Student: The target is an HD domain-containing protein from Eubacteriales, possibly just one domain of it.

Target sequence: MERVNKIISNELYKESQLAIDNCEKERIFCNHDFNHYLDTARIAYILSLEEGYKVDKEIIYATALLHDIGRVDEYTLGVSHDIASAEKAKIILKQCYFEDKEIEIIYEAIKNHREYKNKSSLDKEMTLSELLYRADKLSRCCYNCNAYLECKWNNEIKNNNIKY

Starting minibinder, 77 residues: NNEKTATGEHLYPAQRRRRLRRLQRMYRALAAEYRRVQREKAAAGGANEERYEFMLDAIAFYMFLYSLMIENAEALQ

Predicted starting complex, target first:
């Protein structure tokens, strides 16, 4: 987990997350904060163990911690945060000494994780993109949310019970 | 396309052209800065290599974001 700890100490990561936090000070819905990312990482890792998905723990955590880091670029420039997050993640991962092939895996997972529901998977293993998408949704504490009634999510897709 | 009236996120044709020109100016400024940093890196002879690579990567990141915004702005004409 050494390289994951380099991510959270990285200057671009910390600056980006601080800017996201500032943009979301008045937000009443689920914030895109560090606790959300860490919950996503933990749930993704638990899912990978339960379902026999063979991917490195550092890769799962890095992907989850970085997947929304481009939200500030969407708030300020209007660019898709999936694209901005994937591109910004490459810079941070290089500084944290991830290998090029690891960076490409993480990049693709972040860039494409919201496209999964309309794509037929091959009969092979669950992808990192799928893992990230599922964990991201499961990380939301709808069962204890002060904005439950105001939320745009359909009540049937909300997490009405603890599952992870 | 010549539709859409003013409310919310609509831009008029003149506003779209001004925005596109602004985006293009920003892209060109970033490209010039990228070349300036490349020259500094070459002149440094290997010193501060990691810092120069970070600076180039950061500039290229914003160049990419602006290229996407330019592409989208051109598609809305």
């Amino acid at each position: 987990m050494e390289r994951v700890n380099k991510i959270i100490s990285n200057e671009l990561y910390k600056e980006s997350q601080l800017a996201i936090d500032n943009c979301e000070k008045e937000r009443i819905f689920c914030n895109h904060d560090f606790n959300h990312y860490l919950d996503t990482a933990r749930i993704a890792y638990i899912l990978s163990l339960e379902e026999g998905y063979k991917v490195d723990k550092e890769i799962i955590y890095a992907t989850a911690l970085l997947h929304d880091i481009g939200r500030v670029d969407e708030y300020t420039l209007g660019v898709s945060h999936d694209i901005a997050s994937a591109e910004k993640a490459k810079i941070i991962l290089k500084q944290c000494y991830f290998e090029d092939k690891e960076i490409e895996i993480i990049y693709e997972a972040i860039k494409n994780h919201r496209e999964y529901k309309n794509k037929s998977s091959l009969d092979k293993e669950m992808t990192l993109s799928e893992l990230l998408y599922r964990a991201d949704k499961l990380s939301r504490c709808c069962y204890n949310c002060n904005a439950y009634l105001e939320c745009k999510w359909n009540n049937e897709i909300k997490n009405n019970n603890i599952k992870y | 396309n010549n539709e859409k009236t003013a409310t919310g996120e609509h831009l008029y044709p003149a506003q779209r052209r001004r925005r596109l020109r602004r985006l293009q100016r920003m892209y060109r400024a970033l490209a010039a800065e990228y070349r300036r940093v490349q020259r500094e890196k070459a002149a440094a002879g290997g010193a501060n290599e990691e810092r120069y690579e970070f600076m180039l990567d950061a500039i290229a990141f914003y160049m990419f974001l602006y290229s996407l915004m330019i592409e989208n702005a051109e598609a809305l004409q």

Where do they meet?

Tutor: Binder helix 3 lies across a mostly helical site, where the target's nonpolar Leu12, Val79, Ala84 and Ile91 sit among its charged Asp73, Glu87, Lys88 and Lys94. All structures and outcomes here come from calculation rather than experiment. Each mutant is made from and compared with the running best, initially the starting binder.

Student: What happens with phenylalanine 61 to arginine and leucine 65 to valine?

Tutor: The mutant greatly underperforms in silico and has no reliable placement. Phe61 originally covers target Ala84 and Ile91, while Leu65 reaches target Val79. Adding charge and shortening a side chain probably spoil that nonpolar packing.

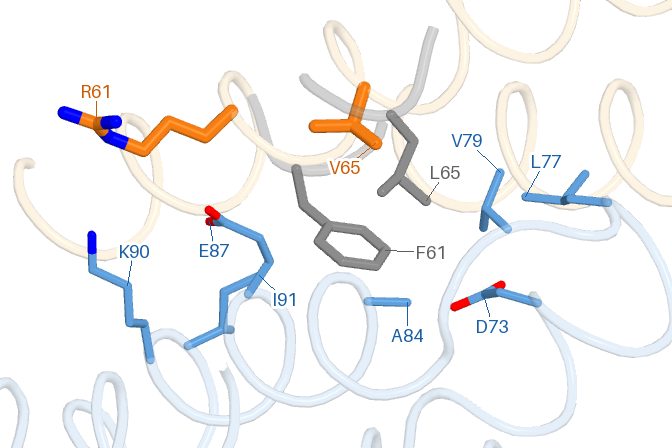
Phenylalanine 61 to arginine and leucine 65 to valine, with old side chains gray, new ones orange, and target residues including Val79 and Ile91 blue. In every panel, a dashed line is a polar contact in that particular model; the discussion ignores those that don't recur across predictions.

Student: And glutamate 3 to arginine with phenylalanine 61 to valine?

Tutor: This outperforms the start in silico and becomes the running best. Position 3 makes no lasting contact either way. Val61 keeps only target Glu87 and Ile91, but binder Tyr62 now hydrogen-bonds to target Lys88, and binder Arg19 to target Leu77's backbone. Less bulk may let the helix settle, though neither mutation is tested alone.

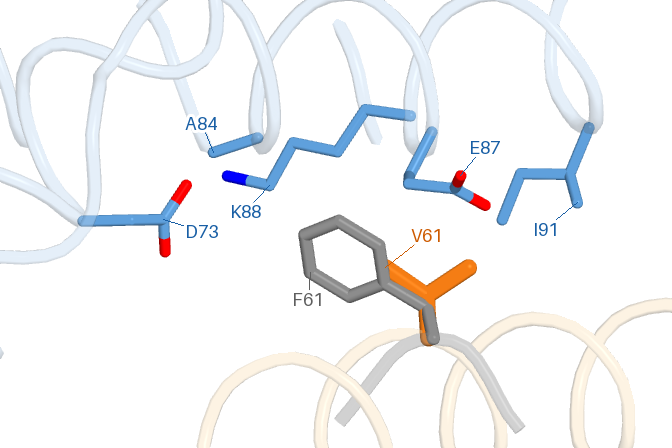
Phenylalanine 61 to valine, near target Glu87, Lys88 and Ile91.

Student: What about alanine 6 to serine and phenylalanine 54 to tyrosine?

Tutor: In silico, it underperforms by a wide margin. Position 6 loses glancing contact with target Leu77 and Gly78. Tyr54 retains target Leu12 and Gln95, adding Glu11 and a hydrogen bond to Leu12's backbone. These contacts don't explain the drop.

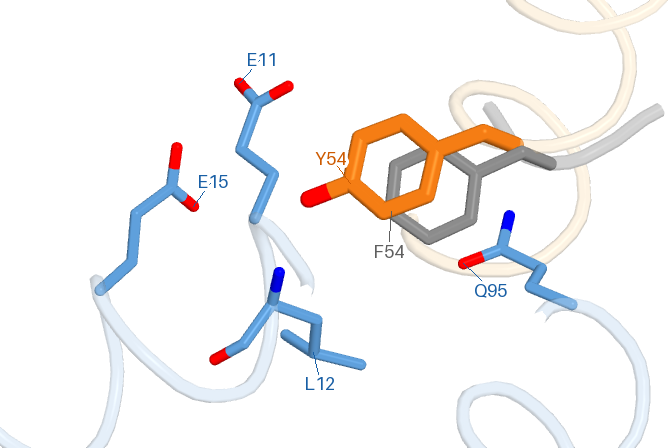
Phenylalanine 54 to tyrosine, near target Glu11, Leu12 and Gln95.

Student: Glutamate 50 to aspartate with tyrosine 62 to arginine?

Tutor: That underperforms heavily in silico, with its position uncertain. The shorter aspartate may miss Glu50's hydrogen bond to target Tyr97, while arginine would bring positive charge beside target Lys88.

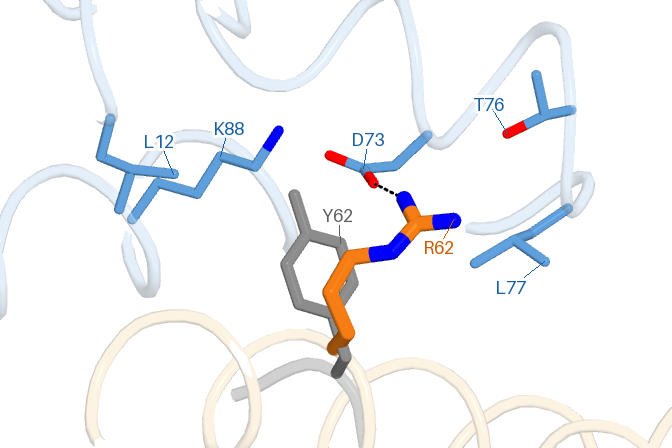
Tyrosine 62 to arginine, near target Asp73 and Lys88.

Student: How do tyrosine 62 to leucine and phenylalanine 64 to serine fare?

Tutor: They greatly underperform in silico, yielding no dependable complex. Leucine cannot hydrogen-bond to target Lys88, and serine lacks the ring that rests against target Glu87. Either loss could matter.

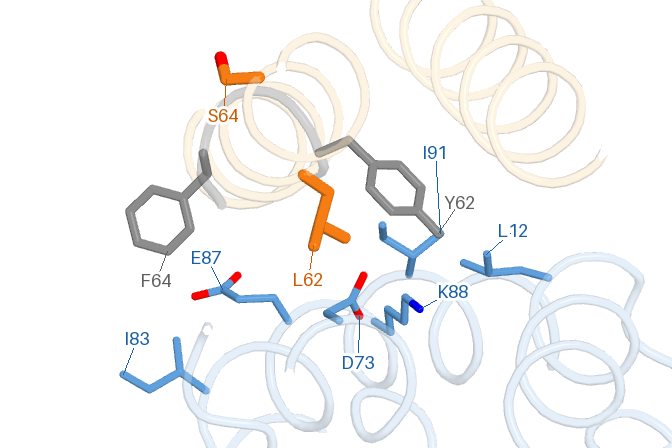
Tyrosine 62 to leucine and phenylalanine 64 to serine, near target Glu87 and Lys88.

Student: Suppose we change phenylalanine 54 to arginine and tyrosine 62 to arginine?

Tutor: The mutant underperforms sharply in silico. Arg54 hydrogen-bonds to target Gln95's backbone but leaves Leu12, and Arg62 lets go of target Lys88. Salt bridges from binder Arg51 and Asp57 to target Glu11 and Lys94 also vanish, suggesting wider loosening.

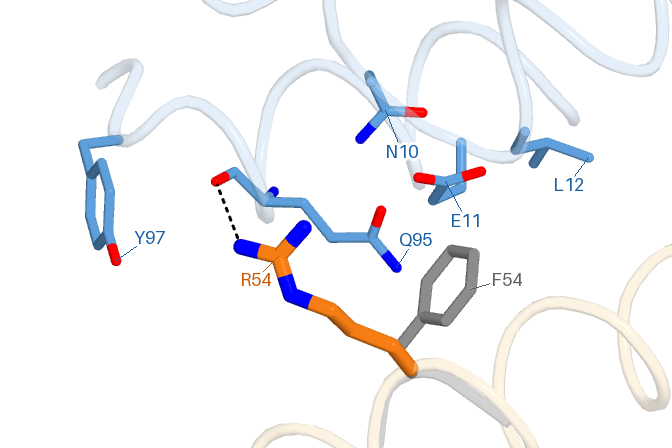
Phenylalanine 54 to arginine, near target Leu12 and Gln95.

Student: Aspartate 57 to asparagine and alanine 58 to methionine?

Tutor: This pair underperforms severely in silico and cannot be placed with confidence. Neutral asparagine forfeits the salt bridge to target Lys94, and methionine may crowd target Ile91, which Ala58 just grazes.

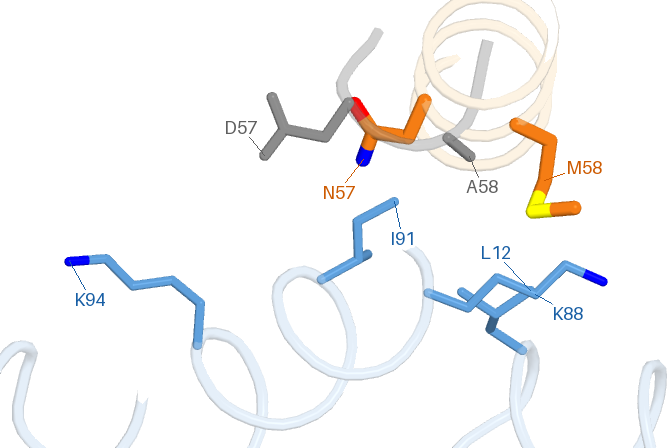
Aspartate 57 to asparagine and alanine 58 to methionine, near target Ile91 and Lys94.

Student: What of threonine 7 to isoleucine with phenylalanine 64 to tryptophan?

Tutor: It greatly underperforms in silico, and no trustworthy arrangement emerges. Thr7 brushes target Gly78 and Phe64 leans on target Glu87, so perhaps one spot cannot take extra bulk.

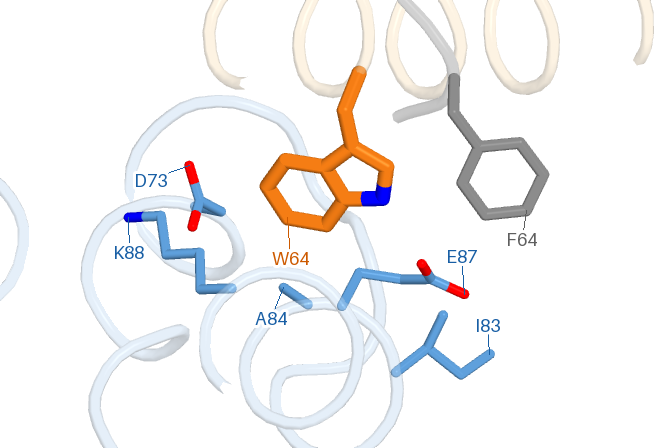
Phenylalanine 64 to tryptophan, near target Ile83 and Glu87.

Student: And arginine 3 to aspartate with leucine 65 to methionine?

Tutor: It roughly ties in silico, so the running best stays. Asp3 gains a salt bridge to target Arg27. Met65 keeps target Asp73 and Ala84 and adds Val79, suggesting that another flexible, nonpolar side chain fits here.

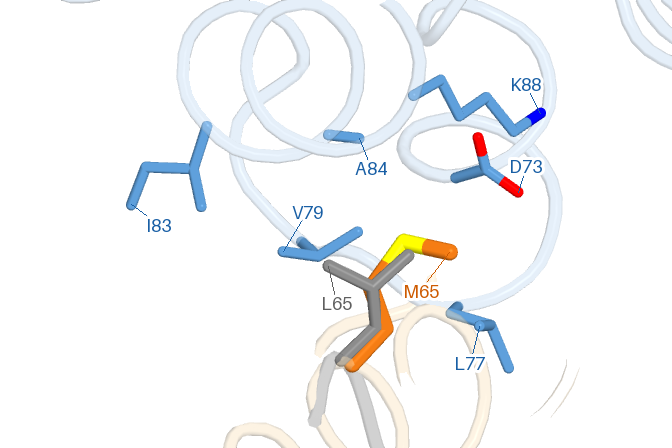
Leucine 65 to methionine, near target Asp73, Val79 and Ala84.

Student: Alanine 6 to leucine and leucine 65 to glutamate?

Tutor: In silico, that underperforms heavily, without a clear binding mode. Glutamate would face target Asp73, where like charges probably repel. Leu6 might also crowd the target's Leu77 and Gly78.

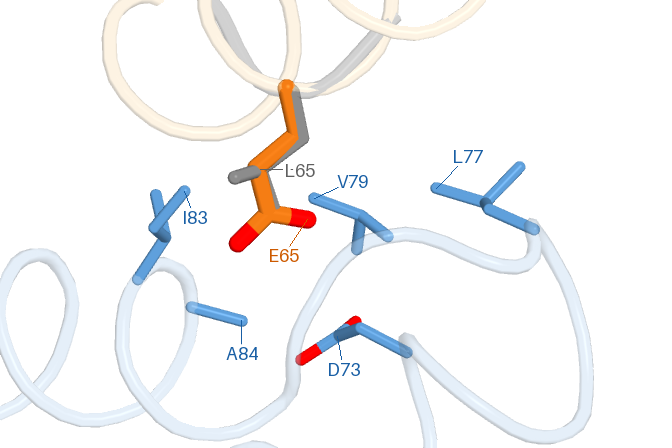
Leucine 65 to glutamate, overlaid on the earlier pose near target Asp73 and Ala84.

Student: How about valine 61 to asparagine and phenylalanine 64 to lysine?

Tutor: They underperform by a large margin in silico, leaving the placement unresolved. Lysine could in principle pair with target Glu87, but losing nonpolar packing against that residue and target Ile91 probably costs more.

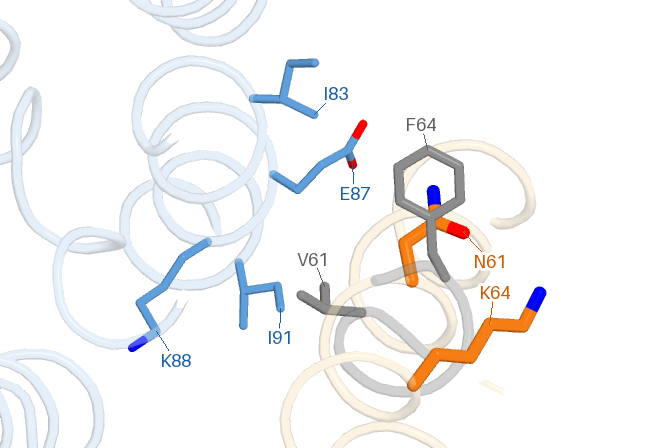
Valine 61 to asparagine and phenylalanine 64 to lysine, near target Glu87 and Ile91.

Student: Aspartate 57 to tyrosine with tyrosine 62 to histidine?

Tutor: This mutant greatly underperforms in silico and finds no convincing fit. Tyr57 lacks the charge to pair with target Lys94, and the shorter histidine may not reach target Lys88.

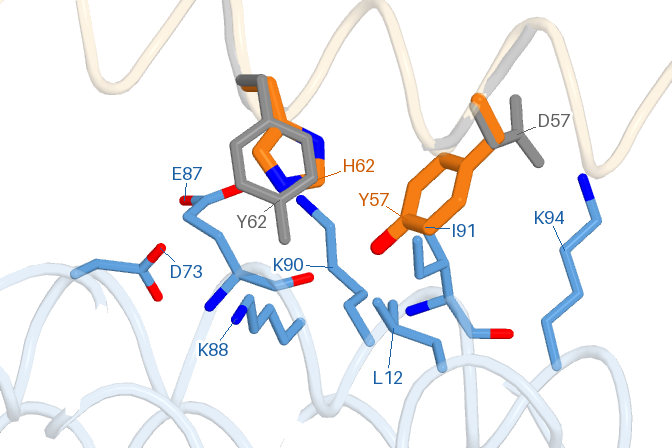
Aspartate 57 to tyrosine and tyrosine 62 to histidine, overlaid on the earlier pose near target Lys88 and Lys94.

Student: What if arginine 19 to leucine accompanies aspartate 57 to tyrosine?

Tutor: That also underperforms severely in silico, with uncertain geometry. Leucine cannot supply helix 2's hydrogen bond to target Leu77's backbone. The missing salt bridge to target Lys94 is again a suspect, though not isolated.

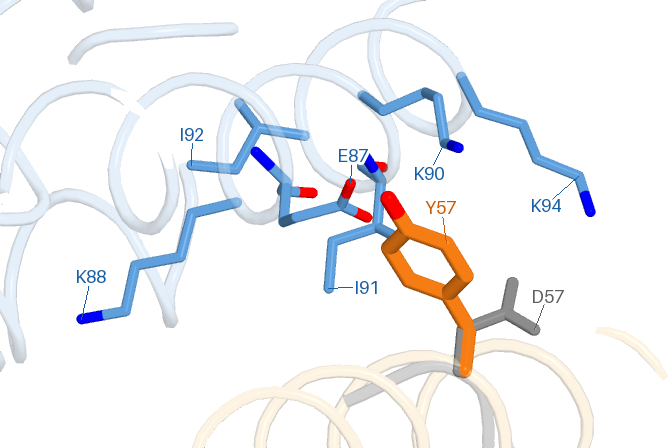
Aspartate 57 to tyrosine, overlaid on the earlier pose near target Ile91 and Lys94.

Student: Leucine 65 to phenylalanine and methionine 69 to alanine?

Tutor: The pair outperforms the running best in silico, and both mutations carry forward. Phe65 keeps target Asp73 and Ala84 while its broad ring adds Val79, Glu87 and Lys88. Ala69 gives up target Gly78 and Val79 and only skims Leu77. Binder Phe54 and Leu68 gain target Ile91 and Val79, respectively, although binder Arg19 loses its hydrogen bond. Trimming position 69 may help its neighbors settle.

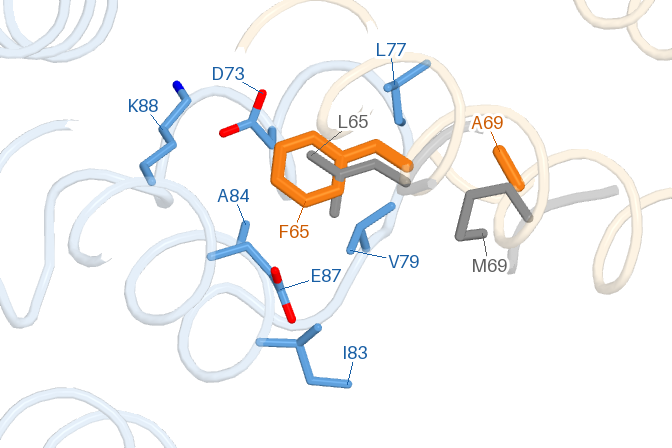
Leucine 65 to phenylalanine and methionine 69 to alanine, near target Leu77, Val79 and Ala84.

Student: And arginine 19 to proline with phenylalanine 64 to isoleucine?

Tutor: It underperforms in silico, and the binder shifts. Pro19 loses a faint contact with target Leu77, and Ile64 hardly reaches target Glu87. Proline may also distort helix 2.

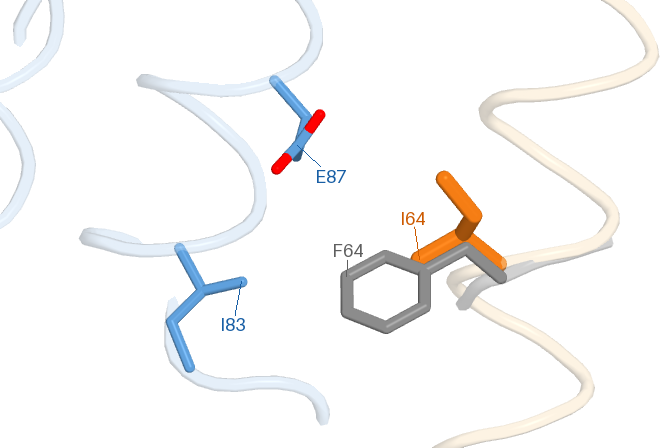
Phenylalanine 64 to isoleucine, near target Ile83 and Glu87.

Student: Phenylalanine 65 to tryptophan and alanine 69 to leucine?

Tutor: In silico, they underperform sharply, with no reliable complex. Enlarging side chains one helical turn apart probably overfills the space by target Leu77 and Val79.

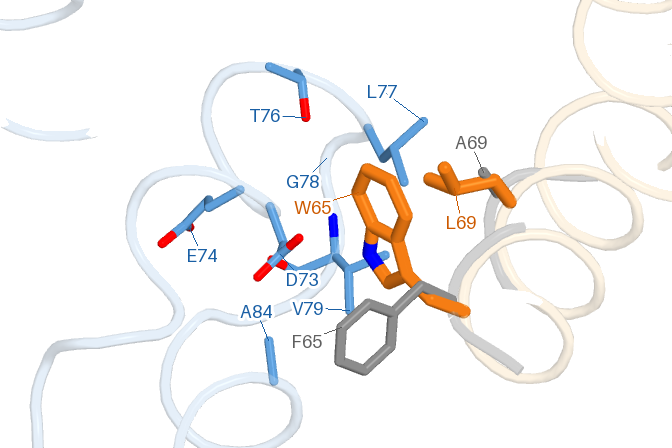
Phenylalanine 65 to tryptophan and alanine 69 to leucine, overlaid on the earlier pose near target Leu77 and Val79.

Student: What about arginine 3 to alanine with phenylalanine 65 to leucine?

Tutor: It comes out about level in silico and is not kept. Ala3 loses a light touch on target Glu74, and Leu65 retains only target Asp73 and Ala84. However, binder Arg19's hydrogen bond returns and binder Thr7 meets target Gly78, perhaps compensating. The ring at 65 therefore seems dispensable.

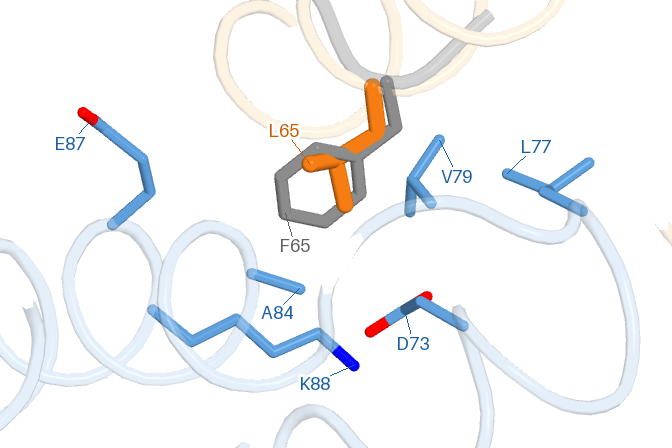
Phenylalanine 65 to leucine, near target Asp73, Val79 and Ala84.

Student: Alanine 58 to valine with valine 61 to arginine?

Tutor: That greatly underperforms in silico, and its placement is doubtful. Both original residues face target Ile91, where extra bulk or a buried charge probably fits poorly.

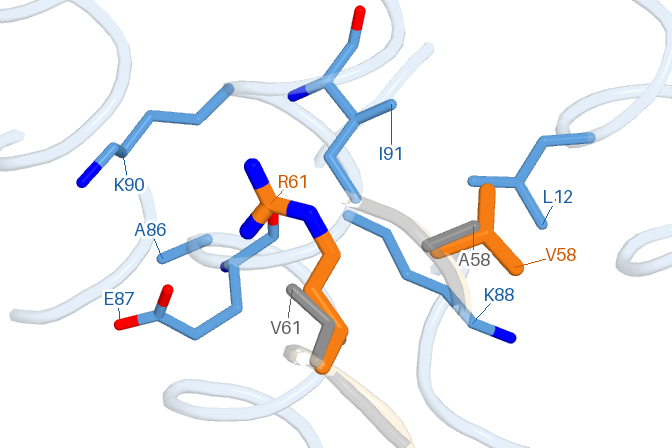
Alanine 58 to valine and valine 61 to arginine, overlaid on the earlier pose near target Glu87 and Ile91.

Student: Which design is best overall?

Tutor: The one combining glutamate 3 to arginine, phenylalanine 61 to valine, leucine 65 to phenylalanine and methionine 69 to alanine. It far outperforms the start in silico, with a confidently predicted interface.

Its sequence: NNRKTATGEHLYPAQRRRRLRRLQRMYRALAAEYRRVQREKAAAGGANEERYEFMLDAIAVYMFFYSLAIENAEALQ

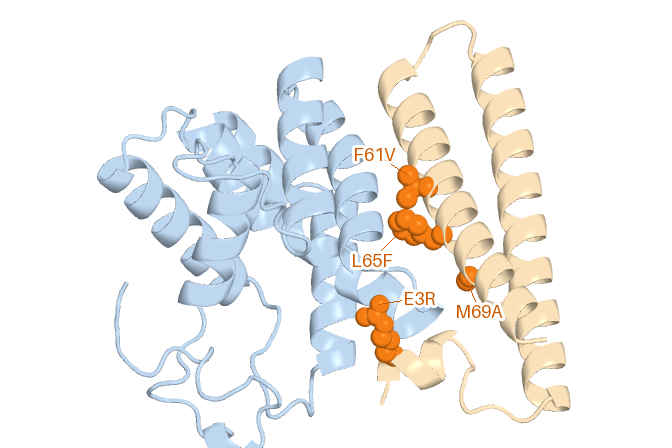
The whole final complex, with the target pale blue, the binder pale orange and side chains differing from the start as orange spheres.

Student: So what does this target want from a binder?

Tutor: Because the mutations come in pairs, individual preferences are inferences. The predictions favor nonpolar packing along helix 3: Phe54 against target Leu12 and Ile91, compact Val61 against target Ile91, Phe64 along target Glu87, and phenylalanine, leucine or methionine at 65 over target Ala84. Alanine appears to suit 58 and 69. Around this core, they favor binder Glu50 and Tyr62 hydrogen-bonding to target Tyr97 and Lys88, and binder Arg51 and Asp57 pairing with target Glu11 and Lys94. They argue against charge at 61 or 65, tryptophan at 64 or 65, bulk at 58, and replacing the binder's Phe54, Asp57 or Tyr62.